A minibinder against a Nocardioides SGNH/GDSL hydrolase

The target was a Nocardioides protein of the SGNH/GDSL hydrolase family. Its site consisted of several loops and a stretch of helix, presenting both nonpolar and charged side chains to a 66-residue minibinder. All structures and outcomes described here were predicted by computer, and none was measured.

Target sequence: MISHRRPRPLTTALLTAALAAASLAGCSDSDSEADAGDLASQAPTPTSTPSLPVEREERTQVDSYVALGDSFTAAPLITTPQAGNGCLRSTRNYPTLVAEALDAHLEDRSCSGAETGDLTGPQRTFAGTVPAQLGALEADTDLVTMGIGGNDFTIFGTLVRCVELGAEDPDGAPCTTAYGEDGVAALERQVARIGDRLASAIAEVRDRAPDAEVVVVGYPRVIPPAASCPELLPLASGDRALLAGLNRRLADVERRVAGEAEVAYVDLYAASKGHDICSDEPWVNGRSTVPGIGLAYHPLADGQQAAAQLVLDALEQD

Starting binder sequence: DDELEEAFYRLIDVYMQYKKMADTKEQKAILDEILDRIQSFIKNRDKVTAEDPDELAEEIKEKMKK

In silico complex, binder last:
């Protein structure tokens, strides 16, 4: 057992959070500096605020961190990519942010386009072949994050297919019609099979790194449940339900599998409510690839920051 | 060169989109052949004989239509 674990992080945090929420935000009038203010009004001198170290001794000590995943972990193009980076791993993706916060040594093996099979076998990229991601695990690895499965059976490709089909029929449901009831049922069965593959992947990780904390990071909301933003997400109006349903179903399956395996789960789908492609503060990019901001239909920097914080939160709860 | 680099990112965008859609053995084989050409482009990008990334992106779109 991991006996290196301290007693539960507790819990105390729960109490604190509840009280703070009761602040009379109504007064978040612009000059919150006034009354709440005692802080703000007195802060006339914080121009040269000394920086105090934060106590972090209750955190699980993580020296060695391996990140596994696909493009929702690699976060392609949220930073300018370096030449020869066939996985399009950003220098500001969530594994990098987590490793910085933990002062841990990171082996980031996430790779854009990865499927679960690429955990155990090599993956061809446009800049060469990379080795199987699980090869980075060692018996003394302390933390493993894993966000993968959406490329299996081309489940993520359903979005691109539906965008293409919707171009000629924006008010209909051409993608849903092309799949038909049997095709939609097949997609749902394929999502269930991703769950089986994720369960096997978790077992492989535990076999190779038996003392590691394992955190499965789920997929965020991509498709708005009802909103329409054709400039960013040009779906036919009748096809939104298919895609939003697959988005939710994949997240649900991965959450359930992580729970059954008794590993930590970052429920990014739940946490990203209000951050889909069409929202005012999106965590996932729309149709236009912009180097330095993000690849089309892939994570944005704000979403990676949120994912990193949720991973850190999950480590404190254990 | 900024123009070449931008064309390369357009090619990567197109490749990644169509890779997500490929679900048949034939479609995957087409993308594998194109991947070989992308890798060759990277090796030869400073040479006169390097392929034009925008033309290759259009070729991906044409070959992957159903």
């Amino acid at each position: 057992m991991i006996s290196h674990r301290r007693p539960r992080p507790l819990t105390t945090a729960l109490l604190t959070a509840a009280l703070a929420a009761a602040s009379l935000a109504g007064c978040s009038d612009s000059d919150s500096e006034a009354d709440a203010g005692d802080l703000a009004s007195q802060a006339p001198t914080p121009t040269s605020t000394p920086s105090l170290p934060v106590e972090r001794e209750e955190r699980t000590q993580v020296d060695s961190y391996v990140a596994l995943g696909d493009s929702f972990t690699a976060a392609p193009l949220i930073t300018t990519p370096q030449a020869g980076n066939g996985c399009l791993r950003s220098t500001r993706n969530y594994p990098t942010l987590v490793a910085e916060a933990l002062d841990a040594h990171l082996e980031d093996r996430s790779c854009s386009g990865a499927e679960t099979g690429d955990l155990t076998g090599p993956q061809r990229t446009f800049a060469g072949t990379v080795p199987a991601q699980l090869g980075a695990l060692e018996a003394d690895t302390d933390l493993v994050t894993m966000g993968i499965g959406g490329n299996d059976f081309t489940i993520f490709g359903t979005l691109v297919r539906c965008v293409e089909l919707g171009a000629e029929d924006p008010d209909g449901a051409p993608c849903t019609t092309a799949y038909g009831e049997d095709g939609v049922a097949a997609l749902e069965r394929q999502v269930a099979r991703i769950g089986d593959r994720l369960a096997s992947a978790i077992a492989e990780v535990r076999d190779r790194a038996p003392d590691a904390e394992v955190v499965v990071v789920g997929y965020p909301r991509v498709i708005p449940p009802a909103a329409s933003c054709p400039e960013l997400l040009p779906l036919a109006s009748g096809d939104r339900a298919l895609l939003a349903g697959l988005n939710r179903r994949l997240a649900d399956v991965e959450r359930r599998v992580a729970g059954e395996a008794e590993v930590a789960y970052v429920d990014l789908y739940a946490a990203s409510k209000g951050h889909d492609i069409c929202s005012d503060e999106p965590w996932v990019n729309g149709r236009s690839t912009v180097p330095g901001i993000g690849l089309a239909y892939h994570p944005l920097a704000d979403g990676q920051q949120a994912a990193a914080q949720l991973v850190l939160d999950a480590l404190e709860q254990d | 060169d900024d123009e070449l680099e931008e064309a390369f990112y357009r090619l990567i965008d197109v490749y990644m989109q169509y890779k997500k859609m490929a679900d048949t053995k034939e479609q995957k084989a087409i993308l594998d052949e194109i991947l070989d050409r992308i890798q060759s482009f990277i090796k030869n990008r400073d040479k006169v004989t390097a392929e034009d990334p925008d033309e290759l992106a259009e070729e991906i779109k044409e070959k992957m239509k159903k």

In the starting model, the binder's first two helices gathered around target F126, with I12, L35 and I38 among the side chains against it. Binder Y9 lay on target L77, P81 and P291, while binder M21 met the target helix. Salt bridges linked binder D23 to target R161, and binder D32 and D36 to target R124. Each mutant was made by replacing binder residues in the best design so far.

The replacement I38→K, in the second helix, gave a predicted gain and was kept. Lysine lay against target F126 as isoleucine had, presumably using its methylene chain. Binder Q39 and I42 left that ring, while binder I12, Y15 and K19 picked up target L88, F126 and G113, respectively. The benefit may have come from this resettling of the first helix.

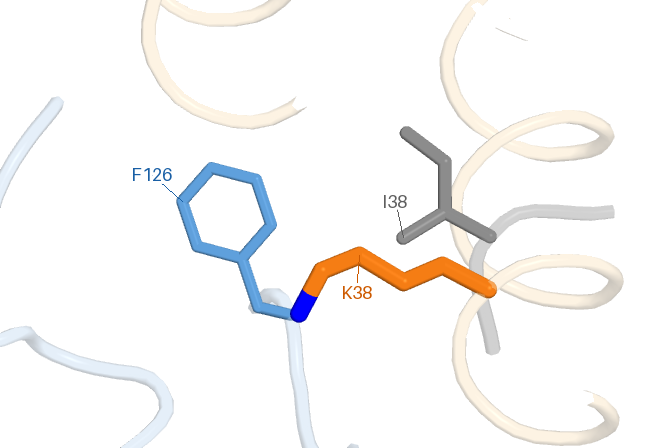
I38→K beside target F126, with the old side chain gray, the new one orange and the target blue. The close-ups each come from a single predicted structure, whose polar contacts are dashed; some don't hold up in repeat predictions, and the text doesn't count them.

With D13→S + Y15→T + Q17→M + K20→S, predicted affinity fell sharply, and the mutant was discarded. These first-helix positions had touched target T289, F126, V160 and F156, respectively, with hydrogen bonds from D13 to T289 and from K20 to target H298. The mutant could not be placed reliably, so loss of reach by the shortened side chains was only a possible cause.

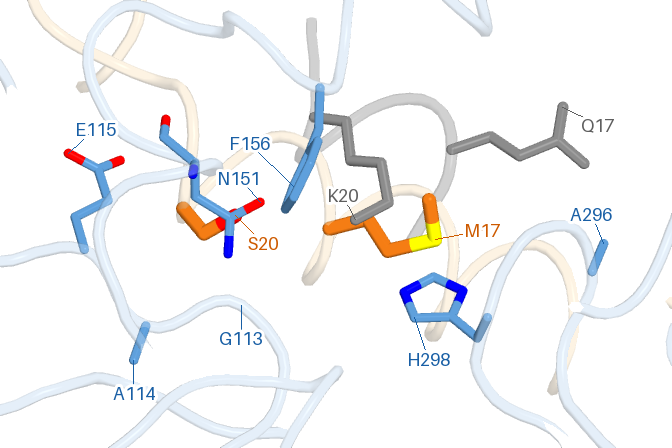
K20→S and Q17→M laid onto the earlier pose, near target F156, A296 and H298.

The mutant M21→Q + A22→T + L35→N + K38→F underperformed badly in silico and was dropped. Binder M21 had covered target G157, V160 and R161, and A22 had grazed target T154. Binder L35 had lain along target R124, T125 and F126, with K38 also on the ring. No dependable binding arrangement emerged, though polar amides at 21 and 35 plausibly made poor substitutes for nonpolar packing.

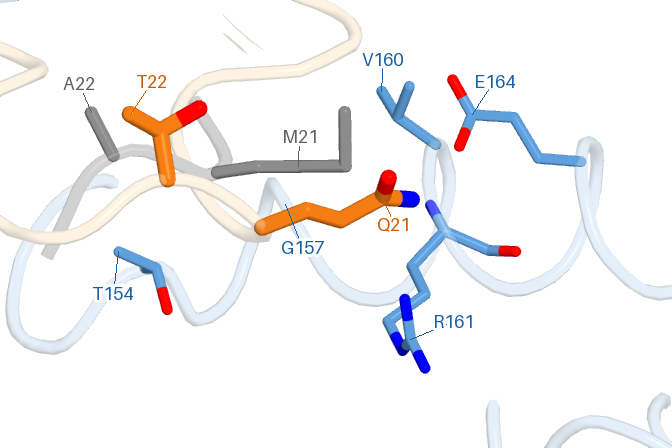
M21→Q and A22→T laid onto the earlier pose, near target T154, G157, V160 and R161.

A large predicted loss followed I12→F + Q17→K + D32→Q, which was also set aside. Binder I12 had contacted target L88 and F126, Q17 had rested on target V160, and D32 had paired with target R124. Crowding by phenylalanine or removal of the negative charge could have been responsible, but the modelled complex was too uncertain to tell.

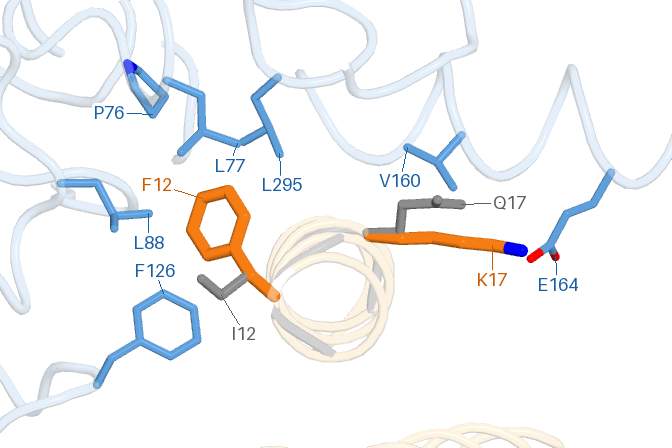
I12→F and Q17→K laid onto the earlier pose, near target L88, F126, V160 and E164.

For Y15→H + K20→A + K38→I, predicted affinity rose, and this became the best design so far. Histidine kept a ring against target F126, and the restored I38 lay there too, joined again by binder Q39 and I42. Alanine gave up lysine's hydrogen bond to target H298 and only brushed target T154, F156 and G157. That bond and the lysine at 38 thus appeared dispensable here, although no single replacement could be credited.

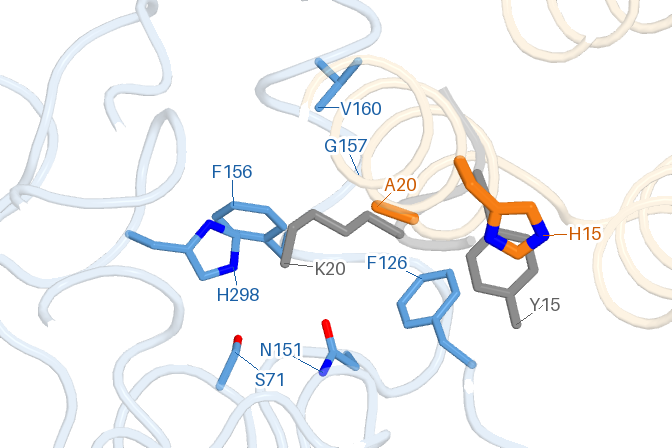
K20→A and Y15→H with target F126, F156, G157 and H298.

The combination D13→A + Q17→K + K66→Q left predicted affinity about level and was not adopted. Alanine still touched target T289 but lost the hydrogen bond, along with contact to target L295. K17 stayed on target V160 and added a salt bridge to target E164, while position 66 remained outside the interface. The changes may have offset one another, or each may have mattered little.

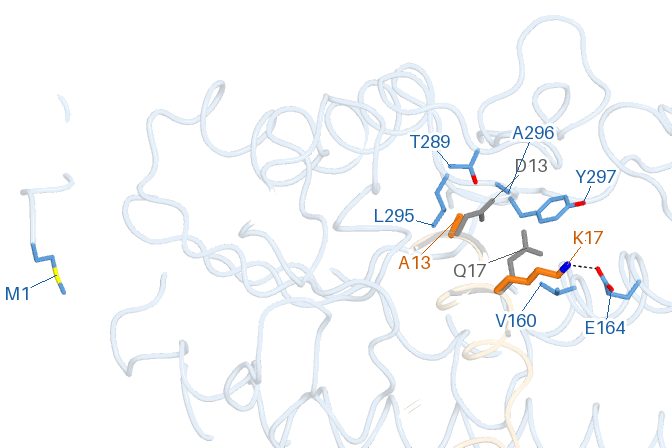
Q17→K and D13→A with target V160, E164, T289 and L295.

Together, A20→P + D32→N + L35→F + D36→P were expected to hurt binding greatly and were rejected. Phenylalanine still lay along the target's F126 loop, but both salt bridges to target R124 disappeared, as did the hydrogen bond from binder Q39 to the backbone of target T125. Proline lacks the amide hydrogen needed for helical bonding, so placing one in each contacting helix probably added to the cost.

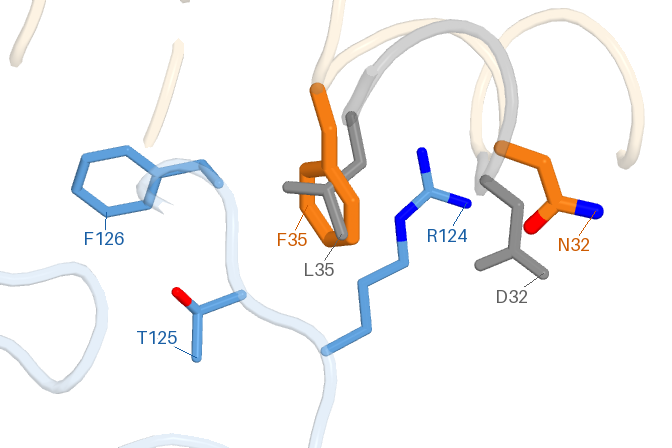
L35→F and D32→N with target R124, T125 and F126.

The mutant D13→I + D32→N + D36→G + K61→T underperformed in silico and was not kept. Isoleucine touched target T289 and L295 without aspartate's hydrogen bond, and position 61 made no lasting contact. The salt bridges to target R124 were again lost, and the binder shifted, taking its H15 off target F126 and its Y9 off target P291. This suggested that the two aspartates of the second helix helped hold the binder in register.

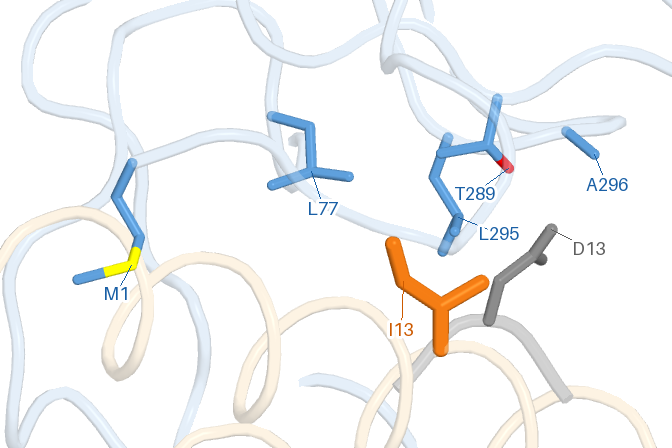
D13→I with target L77, T289, L295 and A296.

Little changed in predicted binding with E6→Q + L35→M + R45→E, so the best design so far stood. Methionine kept leucine's contacts with target R124 and F126 and added T125, consistent with tolerance for another flexible nonpolar side chain. Binder positions 6 and 45 at most skimmed the target, before or after.

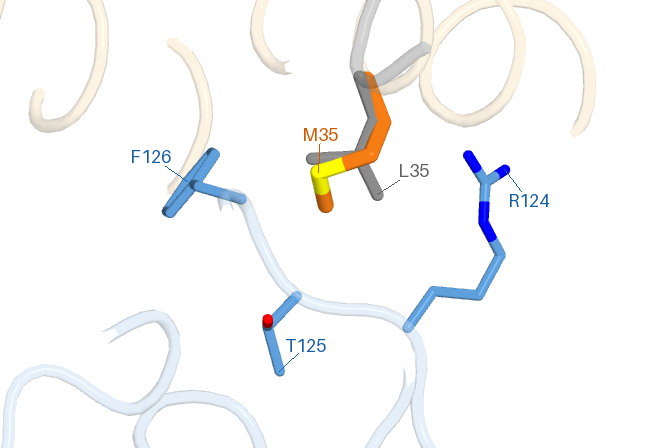
L35→M with target R124, T125 and F126.

On its own, A20→L produced a predicted loss, and alanine was retained. Despite its size, leucine made only glancing contact with target N151, T154, F156 and G157. The binder moved, and its H15, M16 and I38 came away from target F126, although its F8 gained contact. Branched bulk at position 20 seemed to displace the helix, whereas the earlier lysine, slender and flexible, had reached target H298.

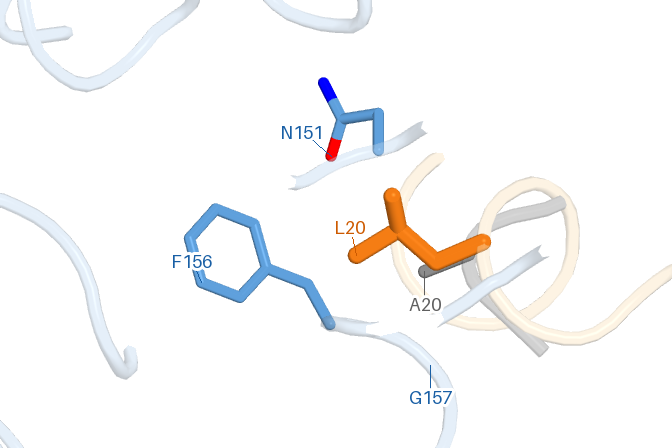
A20→L with target N151, F156 and G157.

The mutant E5→R + Q17→K + R37→Q + I42→V outperformed the best design so far in silico, and all four replacements were carried forward. Lysine kept glutamine's contact with target V160 and added target Y297. The shorter V42 drew back from target F126, and neither R5 nor Q37 engaged the target steadily. Elsewhere, binder I12 regained target L88, binder Q39 reached target A127, and binder D32 added a backbone hydrogen bond with target R124. Q17→K had also appeared in a neutral mutant and a much poorer one, so the gain could not be assigned to it alone.

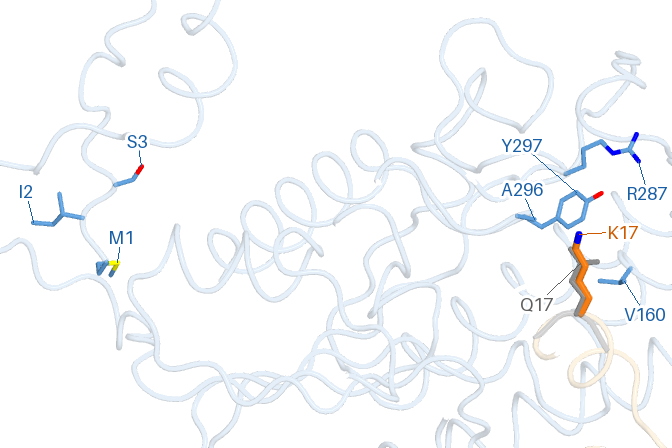
Q17→K with target V160, R287, A296 and Y297.

Predicted affinity fell steeply with D13→Q + A20→H + L35→E, and the mutant was discarded. Binder D13 had bonded to target T289, A20 had sat against target F156, and L35 had lined the target's F126 loop. The mutant had no trustworthy placement, but a ring at position 20 and a charge amid the packing at 35 were both plausible liabilities.

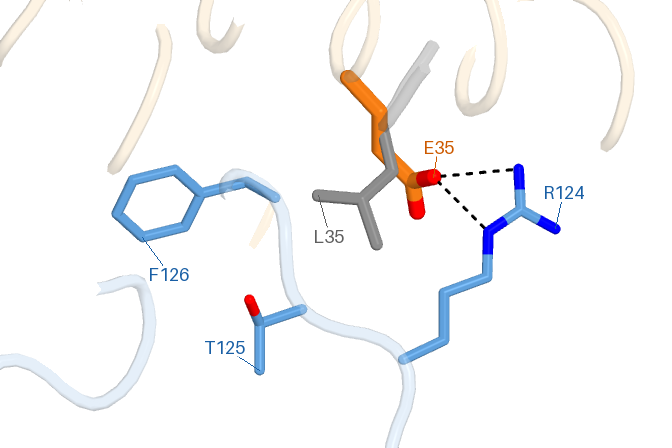
L35→E with target R124, T125 and F126.

The set D13→P + K17→R + M21→I + L35→Q brought a large predicted loss and was dropped. The original side chains had spanned much of the site, meeting target T289, Y297, R161 and F126, respectively. Their successors' contacts could not be established. Proline may have distorted the first helix, and this was again a polar substitute for L35, though never one tested alone.

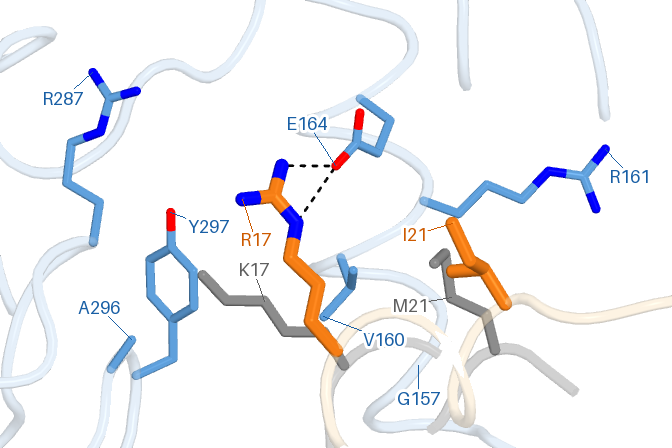
M21→I and K17→R with target G157, V160, R161, E164 and Y297.

In combination, Y9→L + K17→Y + Y18→K + I38→W were expected to hurt severely and were not adopted. Binder Y9 had covered target L77, P81 and P291, K17 had met target V160 and Y297, Y18 had grazed target E164, and I38 had adjoined target F126. Aromatic rings stack well on prolines, so losing Y9 may have mattered, as may tryptophan's bulk beside F126. No reliable complex was available to distinguish these explanations.

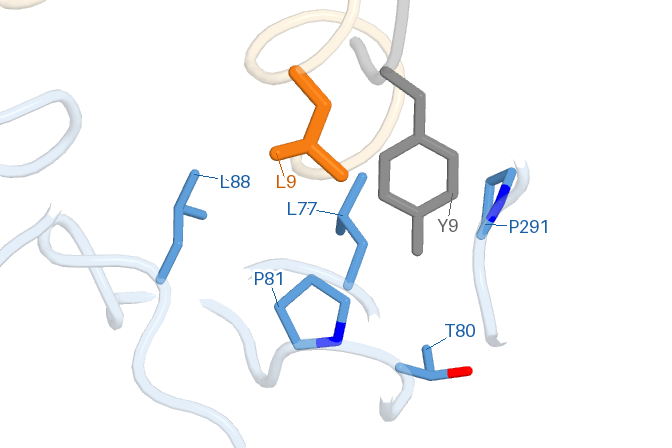
Y9→L laid onto the earlier pose, near target L77, P81 and P291.

The single replacement D13→A was essentially neutral in silico, and aspartate stayed. Alanine remained against target T289 without the hydrogen bond. The binder shifted, with its K17 gaining a salt bridge to target E164 and its Q39 leaving target A127. The bond to T289 therefore appeared either minor or readily compensated.

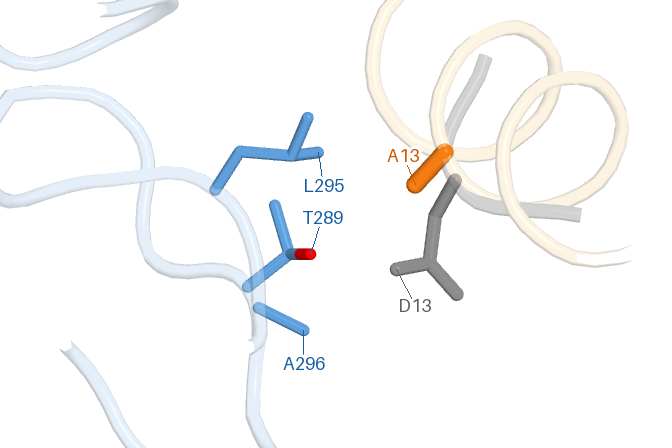
D13→A with target T289, L295 and A296.

The best design overall carried E5→R + Y15→H + Q17→K + K20→A + R37→Q + I42→V, with position 38 back at isoleucine. It far outperformed the starting binder in silico, and its interface was predicted with confidence.

Final binder sequence: DDELREAFYRLIDVHMKYKAMADTKEQKAILDEILDQIQSFVKNRDKVTAEDPDELAEEIKEKMKK

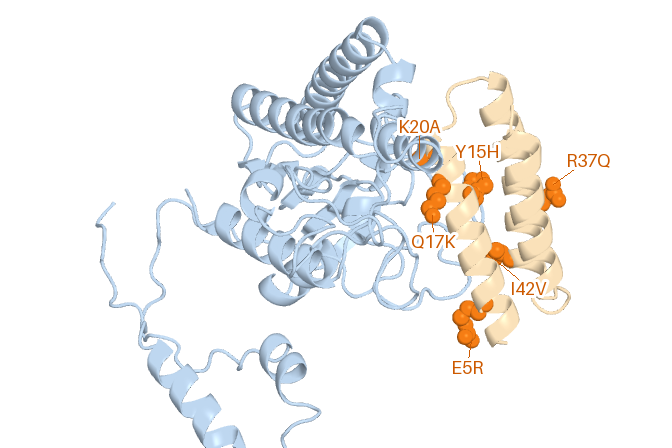
The final complex, with the target pale blue, the binder pale orange and side chains that differ from the start as orange spheres.

Against this target, the predictions favored a binder that surrounded target F126 with I12, H15, M16, L35 and I38, while Q39 bonded to the neighboring target backbone. They favored leucine or methionine at binder position 35, and aspartates at 32 and 36 facing target R124. Along the first helix, the preferred design had aromatic Y9 on the target's prolines, long K17 against target V160 and Y297, small A20 by target F156, and nonpolar M21 on the target helix, with nearby D23 pairing with target R161. Position 13 did not need its hydrogen bond. The predictions disfavored leucine at 20 and, on the weaker evidence of combined replacements, prolines within the helices, polar residues at 35, and removal of the charges that met target R124.